A nanobody against a winged helix-turn-helix transcriptional regulator

A tyrosine on a short strand, flanked by a lysine-bearing helix and a polar loop, is the landmark of this site on a winged helix-turn-helix transcriptional regulator from Hyphomicrobiales. All structures and binding changes described here are computational predictions, not experimental observations.

Target sequence: MAGQLNALAHPARLEILRHLSAAGCCCCKDVVETLDLAQSTVSQHLKILVAAGLVRYAPDRQRSRYEIDRRAVANLARSVTGFLDGCCAGGPCGSP

Starting nanobody (VHH) sequence: QVQLQESGGGSVQPGGSLTLSCAASGYISDIFAYGWFRQAPGKENEGVAAIVVTNGSTTYADSVKGRFTISRDNAKDTVYLRMNSLKPEDTAIYYCASDLLTGGYDGEFDYWGQGTQVTVSS

Predicted structure:
């Protein structure tokens, strides 16, 4: 959970994830054009998301392809919600 | 400045097994992932399997799922492709390749080995 949240803690990575979700499969060119970032910067952000388990990485004809891991993202959403709900269910710290 | 050296190729009968090895040397600390690719005569290059260094996750082509296993030995900087239940259509030159964390400017894997031949014939 913490590692995945850290991976999302960057505006460009949030935008990349949104683009991958809409496109269904990855093309680095489309992401680069959308974000107005250098291709090497986008590639590094994609690899951070892969390392965190939020984006799948596959070989394709001498190239790498990236695809959002919808199950992993859904699992993270449930984990974060459950954690925060648990924090709220305990009430104020130590009750005055 | 990464060197990749494949080994373990050869001839085998259908249903047989082979294990390919890929020894990595040079500036390997920047490697993000290793991949195995293959090219049969008259066919396009095909991605076979990949392993991500940091989290160990693996991906396989549909044509090899359940038969091939990619793995990595961190201590020896070596990647393996264990190939079971080999079929004649698995005949190809197999290449090891690496994708750098800082590389990927054109989307291609950055460094490639010379290839090793795998032949599956009755």
């Amino acid at each position: 959970m913490a590692g995945q949240l850290n991976a999302l803690a960057h505006p460009a990575r949030l935008e990349i994830l949104r683009h991958l979700s809409a496109a269904g499969c990855c093309c680095c060119k489309d992401v680069v054009e959308t974000l107005d970032l250098a291709q090497s910067t986008v590639s590094q952000h994609l690899k951070i998301l892969v390392a965190a388990g939020l984006v799948r990485y596959a070989p394709d004809r001498q190239r790498s392809r990236y695809e959002i891991d919808r199950r992993a993202v859904a699992n993270l959403a449930r984990s974060v919600t459950g954690f925060l709900d648990g924090c709220c269910a305990g009430g104020p710290c130590g009750s005055p | 400045q990464v060197q990749l050296q494949e080994s373990g190729g050869g001839s085998v009968q259908p249903g047989g097994s082979l294990t390919l090895s890929c020894a990595a040397s040079g500036y390997i600390s920047d490697i993000f992932a290793y991949g195995w690719f293959r090219q049969a005569p008259g066919k396009e290059n095909e991605g076979v399997a990949a392993i991500v260094v940091t989290n160990g996750s693996t991906t396989y082509a549909d044509s090899v799922k359940g038969r091939f296993t990619i793995s990595r030995d961190n201590a020896k900087d070596t990647v393996y492709l264990r190939m079971n239940s080999l079929k004649p259509e698995d005949t190809a030159i197999y290449y090891c390749a690496s994708d750098l964390l800082t590389g990927g400017y054109d989307g291609e894997f950055d460094y490639w080995g010379q290839g090793t031949q795998v032949t599956v014939s009755s």

Numbering is sequential along each chain and follows no antibody scheme. The landmark is target Y57, which binder F32, A33, A50, V52, D99 and F109 surround in the starting model. Binder D99 also forms a salt bridge with target K47 on the helix, while CDR3 and the framework meet the target loop from P59 to S64. Mutations are always in the binder, and each variant is built on and compared with the incumbent, the best design so far.

Variant 1. The mutations, all in CDR3, are Y to D at position 105, E to D at 108 and F to W at 109. The backbone of Y105 hydrogen-bonds to target Q39, E108 rests against target R63, and F109 contacts target Y57 and Q62 to S64. Predicted affinity falls. W109 adds hydrogen bonds to target R63 and S64, but D108 only grazes the loop and binder A50 loses target Y57. The larger ring may disturb the packing around that tyrosine.

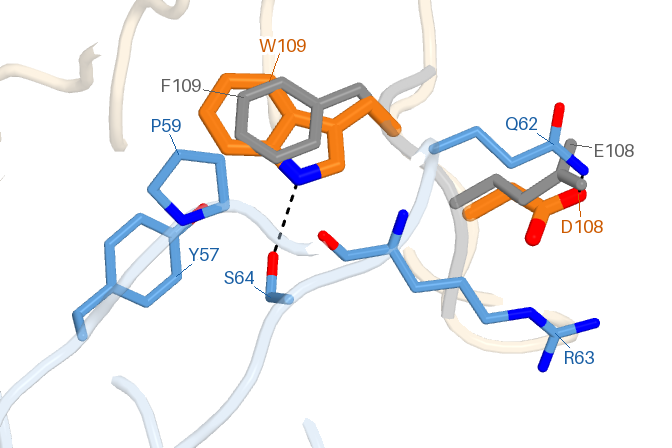
F to W at 109 and E to D at 108 near target Y57, P59 and Q62 to S64, with old side chains gray, new ones orange and target residues blue. Dashes in these pictures mark polar contacts in a single prediction; only those that persist from model to model count as bonds in the text.

Variant 2. F to L at position 32 accompanies G to Q at 104. In CDR1, F32 lies against target K47, V50 and Y57, whereas G104 hardly reaches target Q39. The calculation strongly disfavors the pair and yields no reliable pose. Leucine may fill the space between helix and strand less well than a flat ring, although losing glycine could also strain CDR3.

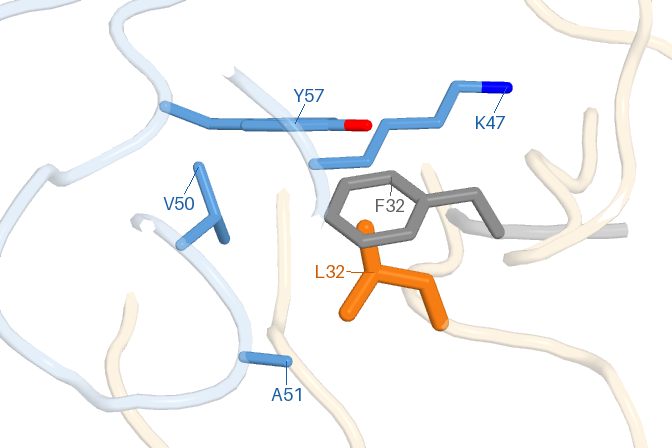
F to L at 32, with target K47, V50, A51 and Y57.

Variant 3. This variant combines F to H at position 32, D to I at 106, G to A at 107 and F to W at 109. Both phenylalanines touch target Y57, and the backbones of D106 and G107 hydrogen-bond to target R63 and S64, respectively. The predicted effect is strongly negative, and the binder cannot be placed with confidence. Polar histidine may suit the greasy patch around target V50 poorly, but the cause is unresolved.

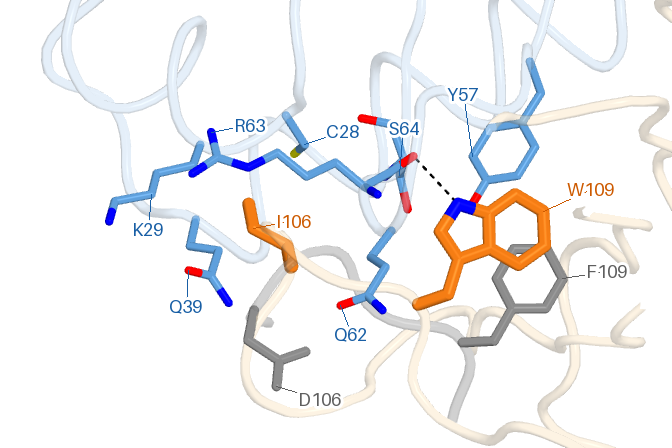
F to W at 109 and D to I at 106 near target C28, Q39, Y57 and Q62 to S64.

Variant 4. G to D at position 107 is paired with E to D at 108. G107 bonds backbone to backbone with target S64, and E108 leans on target R63. Predicted affinity is essentially unchanged, so the starting design remains the incumbent. D107 keeps the S64 bond and hydrogen-bonds to the backbone of target C28 and K29, while D108 forms a salt bridge with R63. The cost of shedding water from these carboxylates may cancel their new bonds.

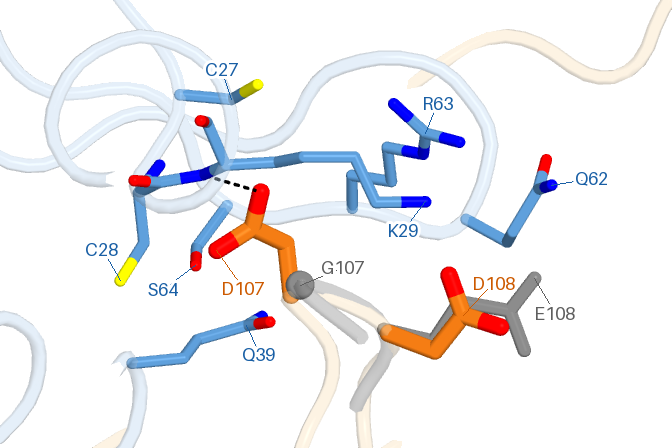
G to D at 107 and E to D at 108, with target C27 to K29, Q39 and Q62 to S64.

Variant 5. The mutations are F to I at position 32, V to A at 52, L to T at 101 and Y to R at 105. F32 and V52 share target V50 and Y57, F32 and L101 touch target K47, and the Y105 backbone bonds to target Q39. The modelled interaction gets much weaker, with no dependable pose. Shrinking several nonpolar side chains together probably removes too much buried surface.

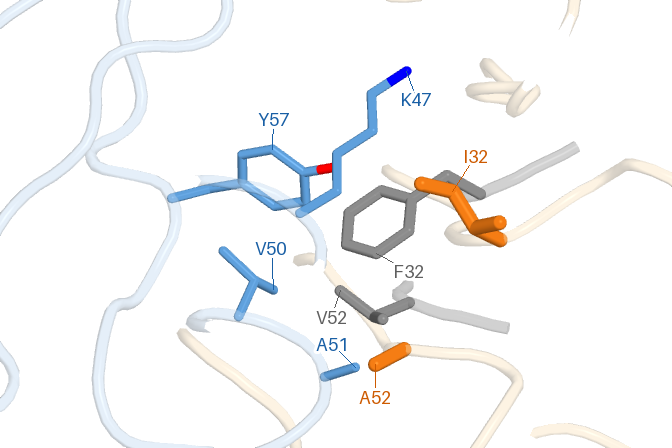
F to I at 32 and V to A at 52 beside target K47, V50, A51 and Y57.

Variant 6. T to Y at position 59, in CDR2, joins G to L at 103 and D to V at 106. T59 touches target A58 and bonds to the target Y57 backbone, G103 skims target S43 and K47, and the D106 backbone bonds to target R63. The variant is disfavored by the calculation. Y59 keeps its hydrogen bond and lies along target R56 and Y57, but L103 finds no lasting partner. V106 trades the R63 bond for contact with target C28, Q39 and S43, which suggests a costly shift in CDR3.

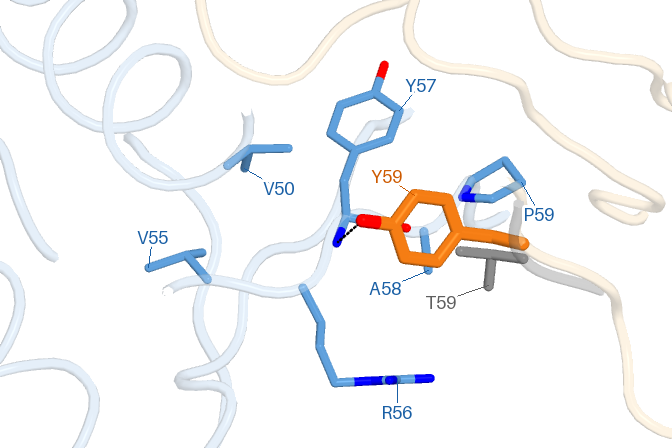
T to Y at 59, with target V50 and V55 to P59.

Variant 7. Here the mutations are N to Y at position 55, D to P at 106 and E to D at 108. N55 hydrogen-bonds to the backbone of target V50 and A51, while D106 and E108 both meet target R63. Predicted affinity falls sharply, and the binding mode is uncertain. Tyrosine is unlikely to reproduce the short amide's bonds to the helix, and proline restricts the backbone, so either could be responsible.

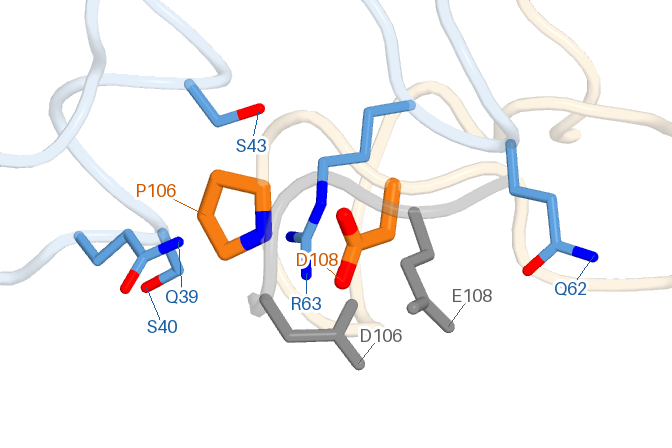
D to P at 106 and E to D at 108, overlaid on the incumbent's pose, near target Q39, S43, Q62 and R63.

Variant 8. D to S at position 99 comes with G to S at 103 and Y to F at 105. D99 pairs with target K47 and hydrogen-bonds to target Y57, G103 is peripheral, and Y105 reaches target Q39 through its backbone. The predicted effect is large and negative, with no trustworthy pose. Loss of the charge facing K47 is the likeliest explanation, though it is not tested alone.

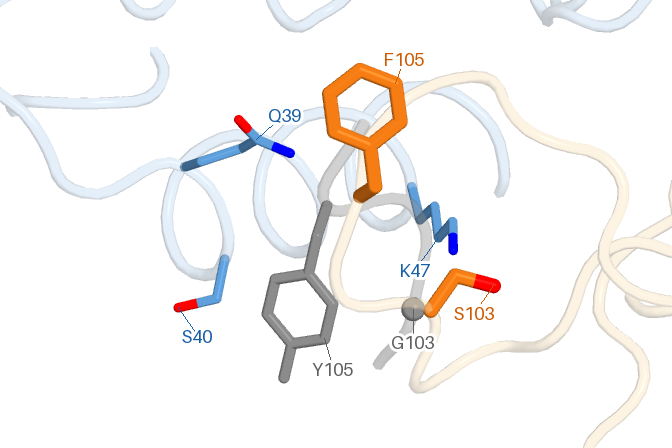
Y to F at 105 and G to S at 103, with target Q39, S40 and K47.

Variant 9. The mutations are A to F at position 50, G to N at 104, D to Q at 106 and F to V at 109. Binder A50 sits against target Y57 and P59, G104 brushes target Q39, D106 bonds to target R63, and F109 spans Y57 and the loop. The calculation heavily disfavors the set and settles on no clear pose. A phenyl ring may simply not fit where alanine's methyl group already meets the target.

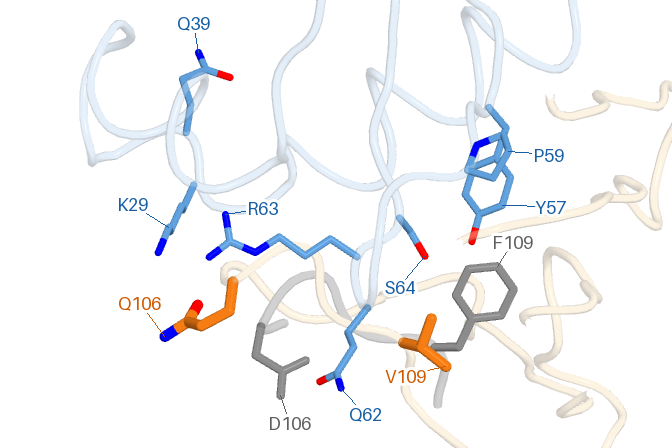
F to V at 109 and D to Q at 106 near target Q39, Y57, P59 and Q62 to S64.

Variant 10. This variant carries T to Y at position 59, L to W at 101, G to D at 107 and E to G at 108. The old residues contact target Y57 and A58, K47, S64, and R63, respectively. Predicted affinity rises, and all four mutations pass into the new incumbent. W101 spreads over target K47, I48 and A51, Y59 covers target A58 and P59, D107 bonds to the target C28 backbone, and G108 makes little contact. Broader nonpolar burial plausibly helps. Y59 and D107 appeared earlier without a net predicted gain, so their value may depend on the accompanying mutations.

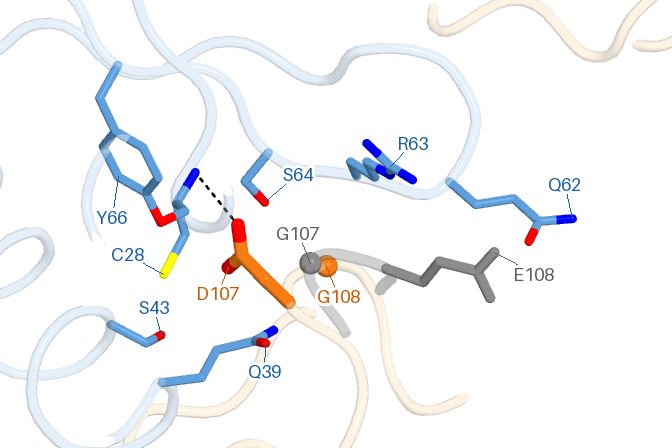
G to D at 107 and E to G at 108, with target C28, Q39, S43, Q62 to S64 and Y66.

Variant 11. L to E at position 100 is combined with Y to E at 105 and F to I at 109. L100 grazes target K47, the Y105 backbone bonds to target Q39, and F109 touches target Y57 and P59 while pairing with the target Q62 backbone. The modelled interaction gets stronger, making this the incumbent. I109 now pairs with the backbone of target D60 and R61, and binder G108 takes over Q62. The E100 backbone bonds to K47, while E105 only skims Q39. CDR3 may align better with the target loop, and added negative charge may suit the basic residues nearby.

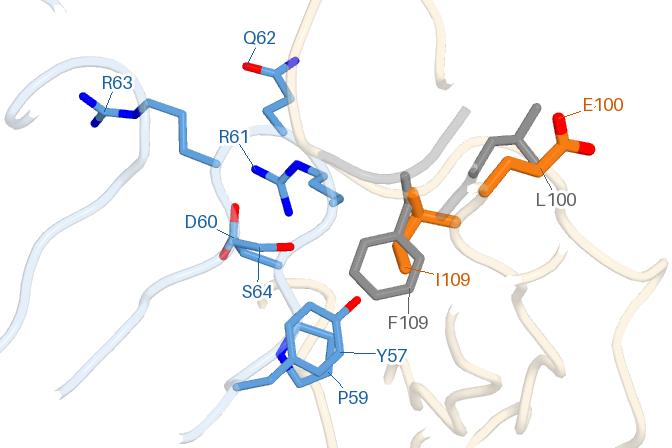
F to I at 109 and L to E at 100, with target Y57 and P59 to S64.

Variant 12. The mutations are F to L at position 32, D to N at 99 and I to R at 109. F32 and D99 both engage target K47 and Y57, and I109 pairs with the backbone of target D60 and R61. Predicted affinity falls steeply, and no convincing pose emerges. Asparagine cannot form the salt bridge, the ring at 32 is gone, and arginine brings positive charge toward target R61. Any of these could contribute.

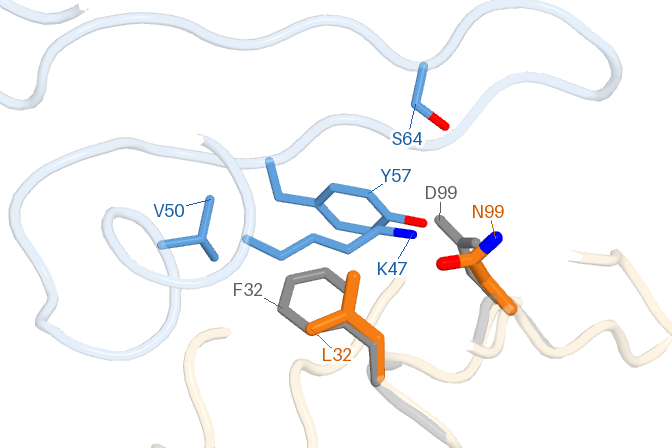
D to N at 99 and F to L at 32, overlaid on the incumbent's pose, beside target K47, V50, Y57 and S64.

Variant 13. D to E at position 99 accompanies E to L at 100, which restores the original leucine. D99 links target K47 and Y57, and the E100 backbone bonds to K47. The predicted effect is positive, and both mutations are carried forward. E99 retains the salt bridge and the Y57 hydrogen bond, lies against both residues and also bonds to target S64, while L100 makes scant contact. The extra methylene probably lets the acid fit this junction better, although the two mutations are not separated.

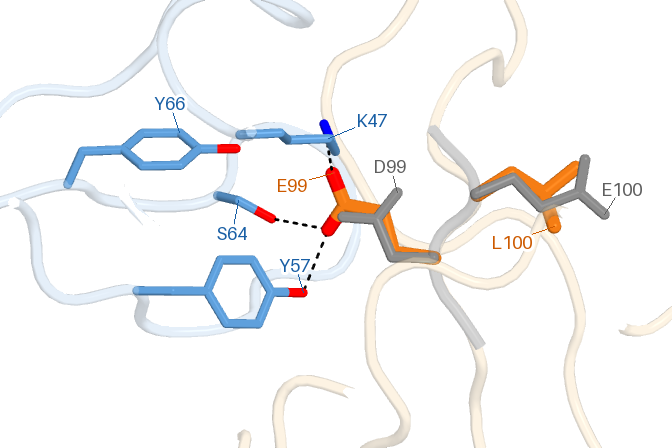
D to E at 99 and E to L at 100, with target K47, Y57, S64 and Y66.

Variant 14. Starting residues return with Y to T at position 59, E to D at 99, W to L at 101 and D to G at 107. Y59 covers target A58 and P59, E99 links target K47, Y57 and S64, and W101 lies on the helix. In this incumbent, D107 touches target C28, hydrogen-bonds to target S43, S64 and Y66, and forms a salt bridge with K47. The modelled interaction becomes far weaker. T59 and D99 still make hydrogen bonds, but L101 and G107 hardly reach the target, suggesting that the lost helix cover and polar network matter most.

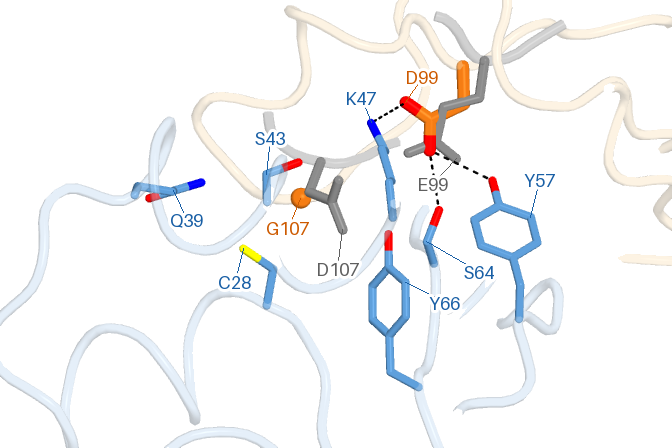
D to G at 107 and E to D at 99 near target C28, Q39, S43, K47, Y57, S64 and Y66.

Variant 15. The mutations are L to V at position 100, T to L at 102, D to K at 107 and G to K at 108. L100, T102 and G108 lightly touch target K47, Q44 and the loop, respectively, while D107 holds its polar network. The variant is strongly disfavored by the calculation. L102 gains contact with Q44, but K107 loses the bonds to target S43, K47 and Y66, and binder I109 loses its backbone pairing. The lysines are probably repelled by target K47, R61 and R63.

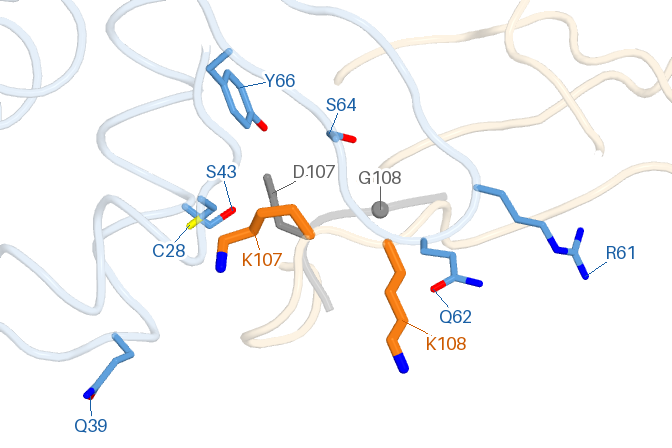
D to K at 107 and G to K at 108, with target C28, Q39, S43, R61, Q62, S64 and Y66.

Variant 16. T to L at position 54 and N to H at 55 join E to D at 99 and W to F at 101. T54 grazes target A51, N55 bonds to the backbone of target V50 and A51, E99 links target K47, Y57 and S64, and W101 covers target K47, I48 and A51. Predicted affinity falls substantially. L54 meets A51, but H55 loses the V50 bond, F101 scarcely touches the helix, and binder D107 parts from target S43 and K47. The shorter side chains at 99 and 101 may loosen CDR3 as a whole.

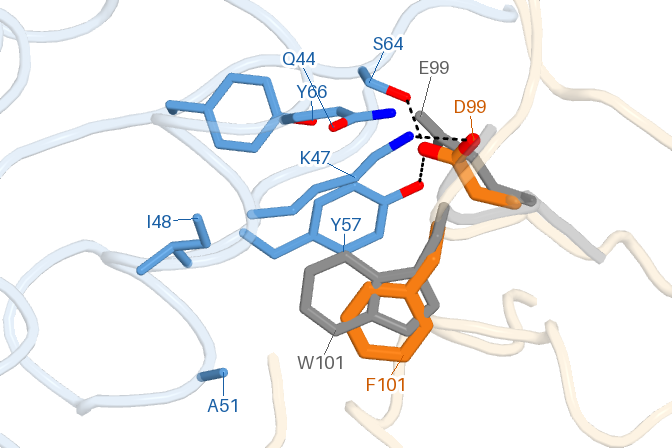
E to D at 99 and W to F at 101 near target Q44, K47, I48, A51, Y57, S64 and Y66.

Variant 17. The mutations are F to W at position 32, T to R at 54, Y to F at 59 and G to R at 108. F32 contacts target K47, V50 and Y57, Y59 covers target A58 and P59, and T54 and G108 only brush target A51 and the loop, respectively. The predicted effect is markedly negative. W32 and F59 keep the same partners, and the arginines make little or no contact. Binder N55 and W101 lose packing against A51, as E99 does against Y57. The bulkier W32 may push these neighbors away, and added positive charge may also be costly.

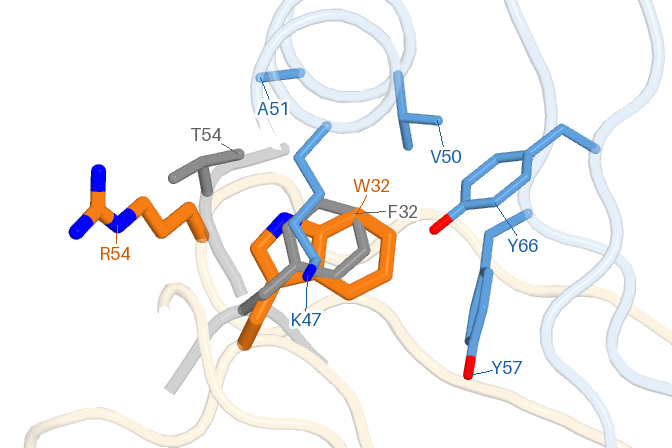
F to W at 32 and T to R at 54, with target K47, V50, A51, Y57 and Y66.

The best design overall is variant 13, whose predicted affinity is far above that of the start and whose interface is modelled with confidence. It retains T to Y at position 59, D to E at 99, L to W at 101, Y to E at 105, G to D at 107, E to G at 108 and F to I at 109.

Final sequence: QVQLQESGGGSVQPGGSLTLSCAASGYISDIFAYGWFRQAPGKENEGVAAIVVTNGSTYYADSVKGRFTISRDNAKDTVYLRMNSLKPEDTAIYYCASELWTGGEDDGIDYWGQGTQVTVSS

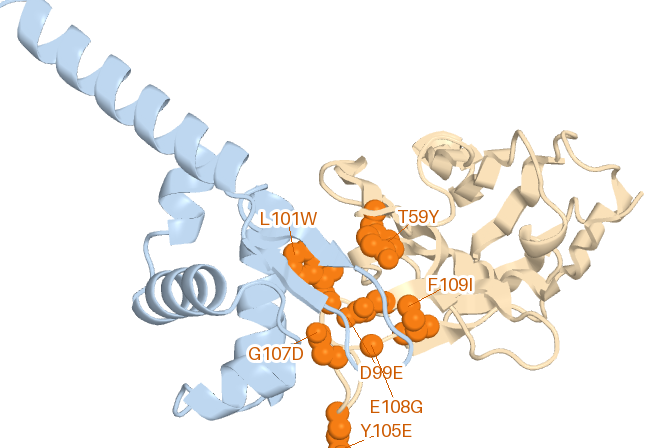
The whole final complex, with the target pale blue, the binder pale orange and side chains that differ from the start as orange spheres.

Because mutations always come in groups, the preferences at single positions are inferences. The predictions favor a snug nonpolar surface around target V50, Y57 and P59, made of phenylalanine at binder position 32 and compact residues at 33, 50 and 52, with tyrosine at 59 alongside. On the helix they favor tryptophan at 101, covering target K47, I48 and A51, and asparagine at 55, bonding to the backbone. Target K47 is best met by acids, with glutamate at 99 also reaching target Y57 and S64, and aspartate at 107 reaching target S43 and Y66. Along the target loop they favor glycine at 108 and isoleucine at 109, whose backbone pairs with target D60 and R61.

The predictions disfavor every variant that replaces F32, removes the charge at 99, enlarges position 50 or replaces N55. They likewise disfavor those that shrink W101 or add lysine or arginine to CDR3, which faces an already basic surface. Extra contacts alone do not guarantee a predicted gain, especially when they come at the expense of those around target K47 and Y57.